Reading substitutions at an antibody interface

The target is a nitrile hydratase alpha/thiocyanate hydrolase gamma domain-containing protein from Paenibacillus oryzae, and the binder is an antibody Fv.

Target sequence: MASQQELQTQIIEKAWADEDFKKKLIANPIAALKEAFGLDIPANINVEVLEETADKYYLVLPQSPSASKNQVMGPRWL

Starting design: VH: EVQLQESGPSLVKPSQTLSLTCSVTGDSVSSMGWSWIRKFPGNKLEYMGYINPLGSTYYHPSLKSRISITRDTSKNQYYLQLNSVTTEDTATYYCARMDQKYWGQGTSVTVSS VL: DIVLTQSPATLSVTPGDSVSLSCRASQSVGTVLHWYQQKSHESPRLLIKYASESVSGIPSRFSGSGSGTDFTLSINSVETEDFGMYFCQQFESNPLTFGGGTKLEIK

Numbering is sequential along each chain. H: and L: mark the binder's heavy and light chains; unprefixed residues are the target's. Every structure and effect here is computed, with nothing measured in a laboratory.

The starting design sits over a helix ending in K34, E35, A36 and F37, and the following loop, G38 to D40. Heavy-chain loops cover this stretch and reach L7 and K14, while the light chain meets K24, A31, K34 and E35. Each round is compared with the template, the best design so far.

Round 1. L:N94 hydrogen-bonds to K34, which L:L96 only grazes. What does L:N94D/L:L96V do? Prediction: Predicted affinity is much lower, with no reliable binding arrangement. Aspartate might seem a natural partner for lysine, but either substitution could be responsible for the drop.

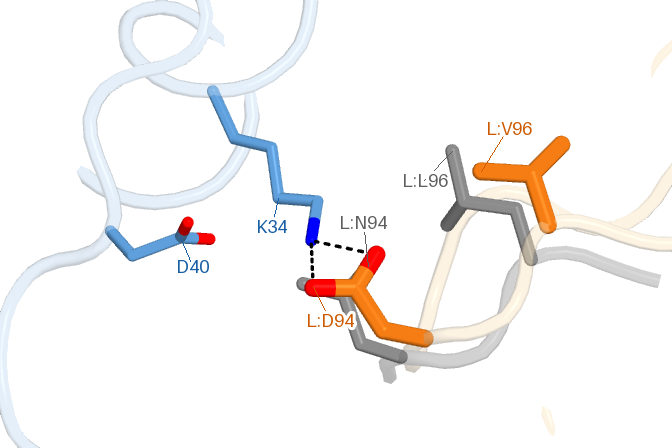
L:N94D/L:L96V near K34 and D40, with old side chains gray, new ones orange and target residues blue. The close-ups each come from a single predicted structure, whose polar contacts are dashed; the discussion ignores those that don't recur across predictions.

Round 2. H:Y50 hydrogen-bonds to K34 and D40 and rests against G38 and D40. How does H:Y50L fare? Prediction: It is predicted to bind far more weakly, and its placement is uncertain. Leucine lacks both the ring and the hydroxyl, which probably anchor this end of the helix.

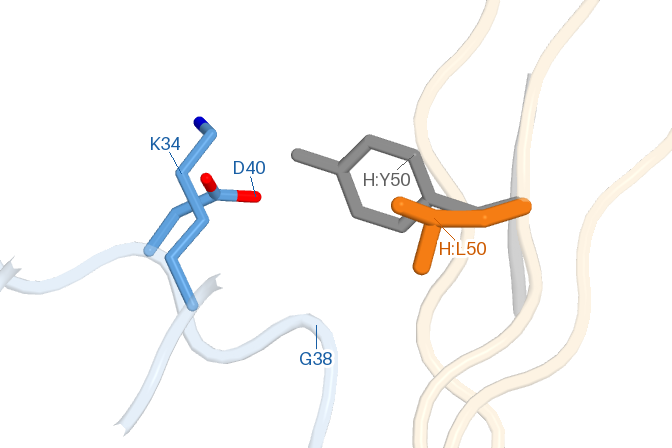
H:Y50L laid onto the template's pose, with K34, G38 and D40.

Round 3. H:R97, in CDR-H3, lies near the similarly charged K14. What follows from reversing its charge with H:R97D? Prediction: The predicted effect is strongly negative, leaving no dependable pose. The contacts do not explain this; arginine may support the shape of its own loop.

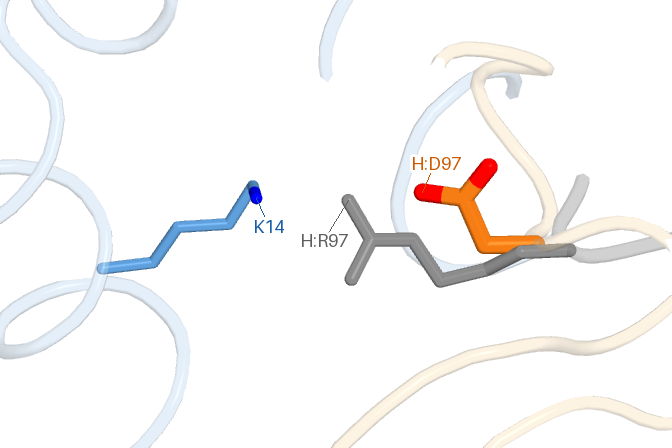
H:R97D with K14.

Round 4. H:L54 touches S3, Q4 and L7, while H:D99 lies against E35 and shares a backbone hydrogen bond with it. What about H:L54P/H:D99L? Prediction: The pair is predicted to weaken binding greatly, and no clear interface emerges. Proline could distort CDR-H2, or leucine could fit poorly beside E35.

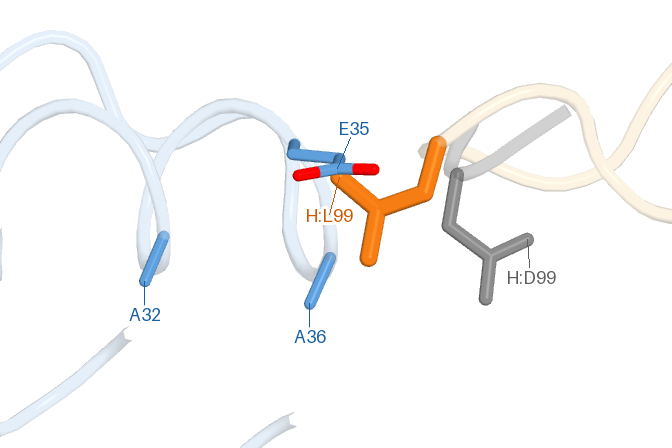
H:D99L laid onto the template's pose, with A32, E35 and A36.

Round 5. The framework residue L:K49 brushes D20, and L:N94 bonds to K34. How does L:K49R/L:N94R compare? Prediction: Predicted affinity falls sharply, without a trustworthy pose. Arginine at L:94 may crowd and repel K34, although the framework change could also contribute.

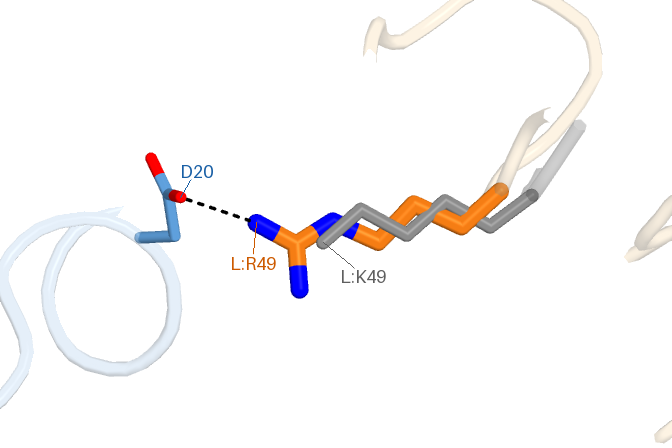
L:K49R with D20.

Round 6. H:G33, in CDR-H1, makes a backbone hydrogen bond with A36. What does adding a methyl group through H:G33A do? Prediction: Predicted affinity is about the same, so the template stays. Alanine meets F37, but the backbone bond disappears and H:M32 leaves K14 and A36. Gains and losses plausibly cancel.

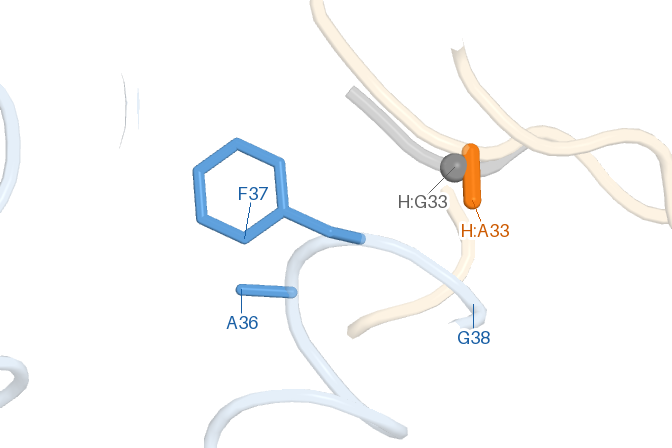
H:G33A with A36, F37 and G38.

Round 7. L:N94 and L:L96 both face K34. What is the effect of the smaller residues in L:N94G/L:L96T? Prediction: This variant is predicted to bind much more weakly and cannot be placed with confidence. Glycine has no side chain to bond with K34, and threonine offers less nonpolar surface; either might matter.

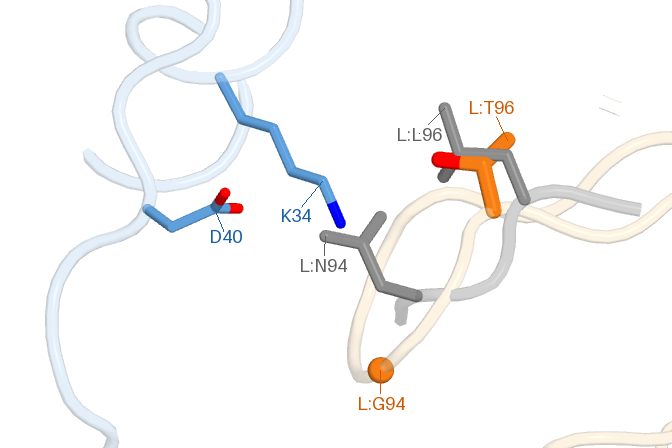
L:N94G/L:L96T with K34 and D40.

Round 8. H:M32, in CDR-H1, leans against K14 and A36. How does H:M32L fare? Prediction: It is predicted to strengthen binding and becomes the template. Leucine contacts F37 instead, L:L96 settles against K34, and H:R97 no longer sits close to K14. The branched side chain may seat the binder better against the helix end.

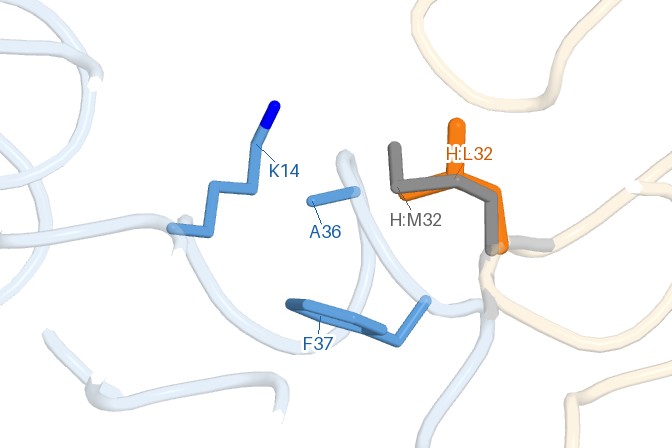
H:M32L with K14, A36 and F37.

Round 9. H:P53, in CDR-H2, touches L7 and F37; H:Q100, in CDR-H3, has no lasting target contact. What does H:P53I/H:Q100L do? Prediction: Predicted affinity is higher, and both substitutions are carried forward. H:I53 contacts L7, Q10, F37 and L39 and forms a backbone hydrogen bond with F37, while H:L100 stays off the target. Nearby contacts shift, with H:L54 trading Q4 for L39. Isoleucine suits this largely nonpolar patch and has the backbone NH that proline lacks, though its contribution is not isolated.

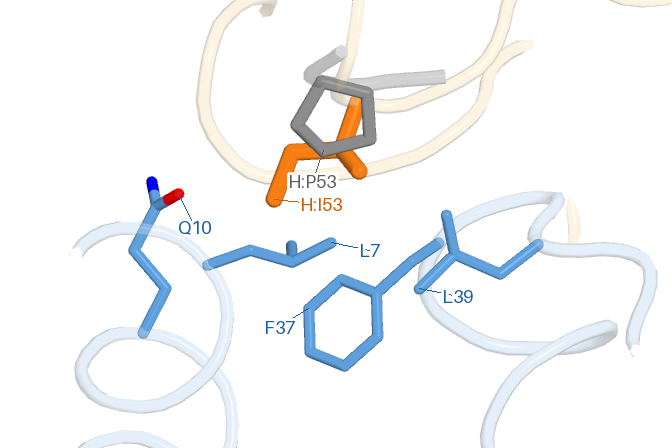
H:P53I with L7, Q10, F37 and L39.

Round 10. H:G33 makes a backbone bond with A36, and H:D99 does so with E35, which it also lies against. What comes of H:G33A/H:D99Y? Prediction: The predicted effect is positive, and both enter the template. The backbone bonds persist, H:A33 touches F37, and H:L100 gains a backbone hydrogen bond to E35. H:Y99 spreads across K14, D18, F21, E35 and A36, hydrogen-bonding to D18. Its ring and hydroxyl seem suited to this mixed surface. H:G33A alone was neutral on an earlier template, which points toward tyrosine without settling the credit.

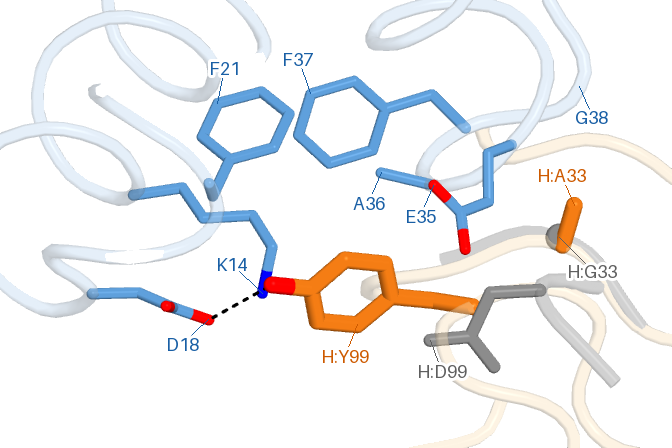
H:G33A/H:D99Y with K14, D18, F21, E35, A36 and F37.

Round 11. H:N52, in CDR-H2, rests against G38. What happens with H:N52Y? Prediction: It is predicted to weaken binding severely, with no settled pose. Glycine lets the binder approach the target's backbone closely, probably leaving too little room for a ring.

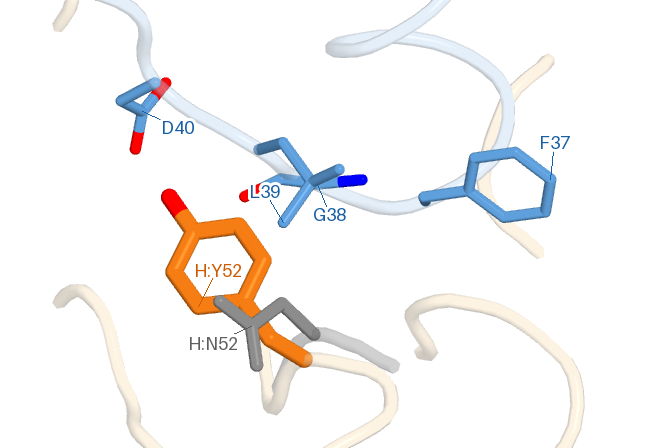
H:N52Y laid onto the template's pose, with F37, G38, L39 and D40.

Round 12. H:A33 touches F37 and makes a backbone bond with A36. How does H:A33W compare? Prediction: Predicted affinity is far lower, and the binder's position becomes uncertain. A space that accepts glycine or alanine is probably too tight for tryptophan.

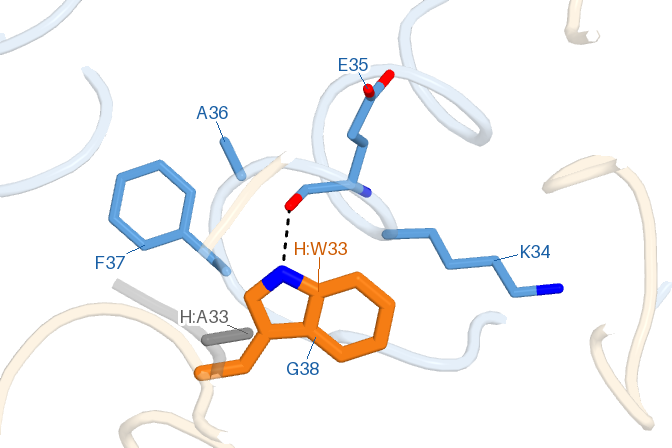
H:A33W with the target stretch from K34 to G38.

Round 13. H:I53 contacts L7, F37 and L39, with a backbone bond to F37, and L:N94 bonds to K34. What does H:I53R/L:N94T do? Prediction: The predicted effect is large and negative, with no convincing arrangement. Arginine would bring charge into a nonpolar patch, and threonine may not reach K34; their effects cannot be separated.

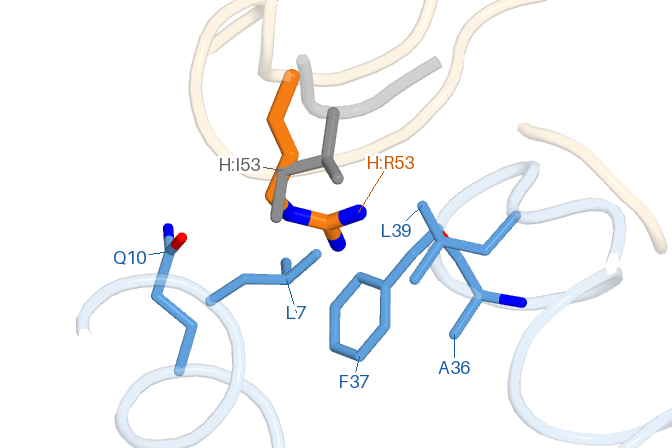
H:I53R laid onto the template's pose, with L7, Q10, F37 and L39.

Round 14. H:Y99 covers the surface around F21 and bonds to D18 and E35. L:Y50, in CDR-L2, touches K24, A31 and E35, hydrogen-bonding to the last. What about H:Y99N/L:Y50R? Prediction: The variant is predicted to bind far more weakly. H:N99 keeps only the backbone bond with E35, and H:L32 loses K14 and A36. L:R50 forms a salt bridge with E35 but sits against the positive K24. That bridge apparently cannot make up for the lost aromatic contacts and the added repulsion.

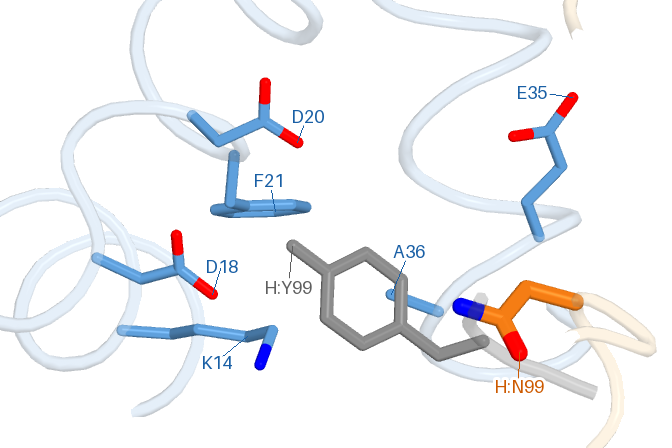
H:Y99N with K14, D18, F21, E35 and A36.

Round 15. L:L96, in CDR-L3, makes only glancing contact with K34 in this template. How does its isomer fare in L:L96I? Prediction: Predicted affinity is essentially unchanged, and leucine stays. Isoleucine sits against K34, L:H34 hydrogen-bonds to E35, H:M98 touches E35, and L:F91 reaches A31. Additional contacts need not mean higher predicted affinity.

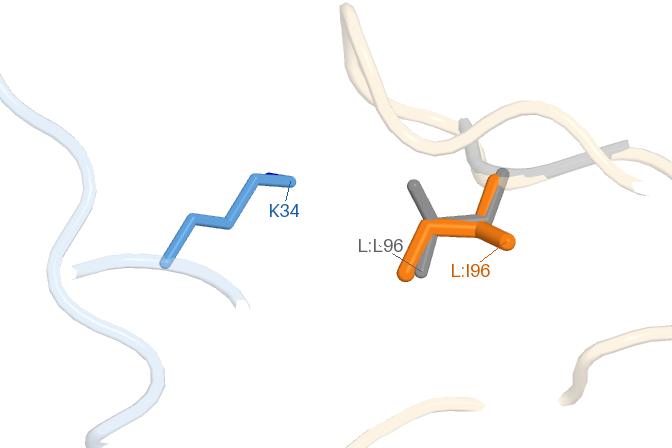
L:L96I with K34.

Round 16. H:S31, in CDR-H1, just skims F37. What does H:S31T change? Prediction: The predicted effect is neutral, so serine remains. Threonine's contact with F37 is equally faint, suggesting that a methyl group matters little at this edge.

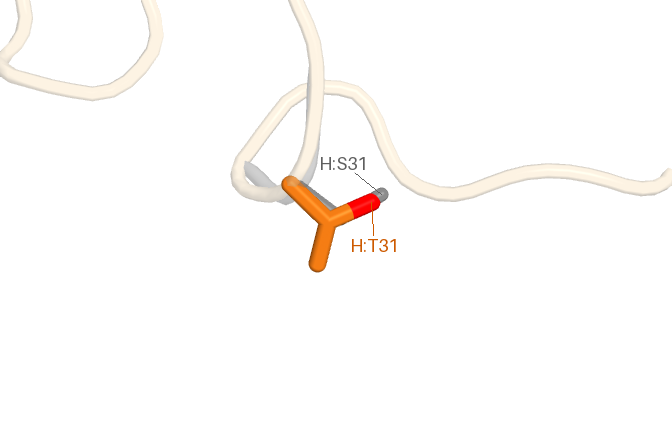
H:S31T, with no target residue close enough to be drawn.

Round 17. H:N52 lies against G38, and L:N94 bonds to K34. What follows from H:N52R/L:N94Q? Prediction: The pair is predicted to weaken binding markedly, and no reliable pose results. Arginine may crowd G38, as proposed for tyrosine, while the longer glutamine may misplace the amide facing K34.

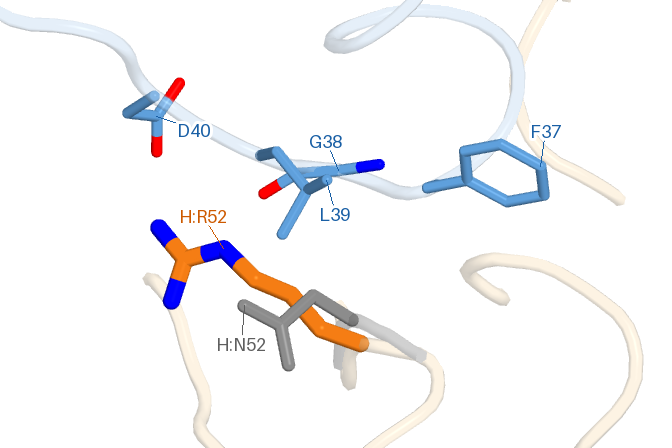
H:N52R laid onto the template's pose, with F37, G38, L39 and D40.

The best design overall is the round 10 template, carrying H:M32L/H:G33A/H:P53I/H:D99Y/H:Q100L. Its interface is modelled with confidence, and its predicted affinity is much higher than the starting design's.

Final design: VH: EVQLQESGPSLVKPSQTLSLTCSVTGDSVSSLAWSWIRKFPGNKLEYMGYINILGSTYYHPSLKSRISITRDTSKNQYYLQLNSVTTEDTATYYCARMYLKYWGQGTSVTVSS VL: DIVLTQSPATLSVTPGDSVSLSCRASQSVGTVLHWYQQKSHESPRLLIKYASESVSGIPSRFSGSGSGTDFTLSINSVETEDFGMYFCQQFESNPLTFGGGTKLEIK

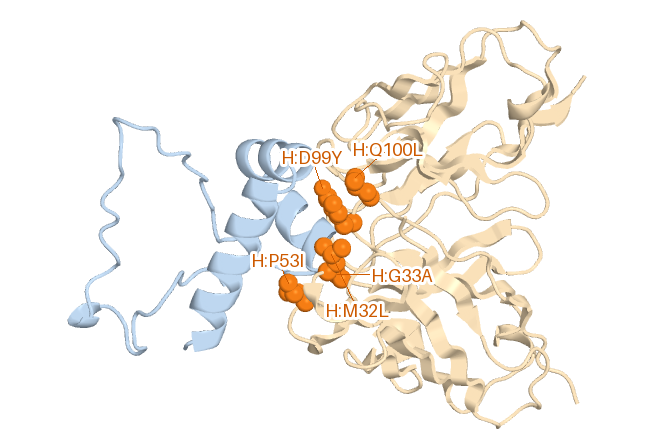
The final complex, with the target pale blue, the binder pale orange and side chains that differ from the start as orange spheres.

What does this target want? The predictions favor nonpolar side chains around L7, F37 and L39: leucine at H:32 and H:54, and isoleucine at H:53. They favor tyrosine at H:99, reaching F21 and D18, and backbone hydrogen bonds to E35, A36 and F37. The best design also holds K34 and D40 with H:Y50, E35 with L:Y50, K34 and E35 with L:F91, and K24 through a salt bridge from L:E53.

The predictions argue against bulk at H:33 or H:52, leucine at H:50, and aspartate in place of H:R97. Asparagine is the safest choice at L:94, since every variant replacing it has much lower predicted affinity, though each also carries another substitution. The same caveat applies to avoiding arginine at H:53 and L:50. Small, conservative changes at H:31 and L:96 can be tolerated, but bring no predicted gain.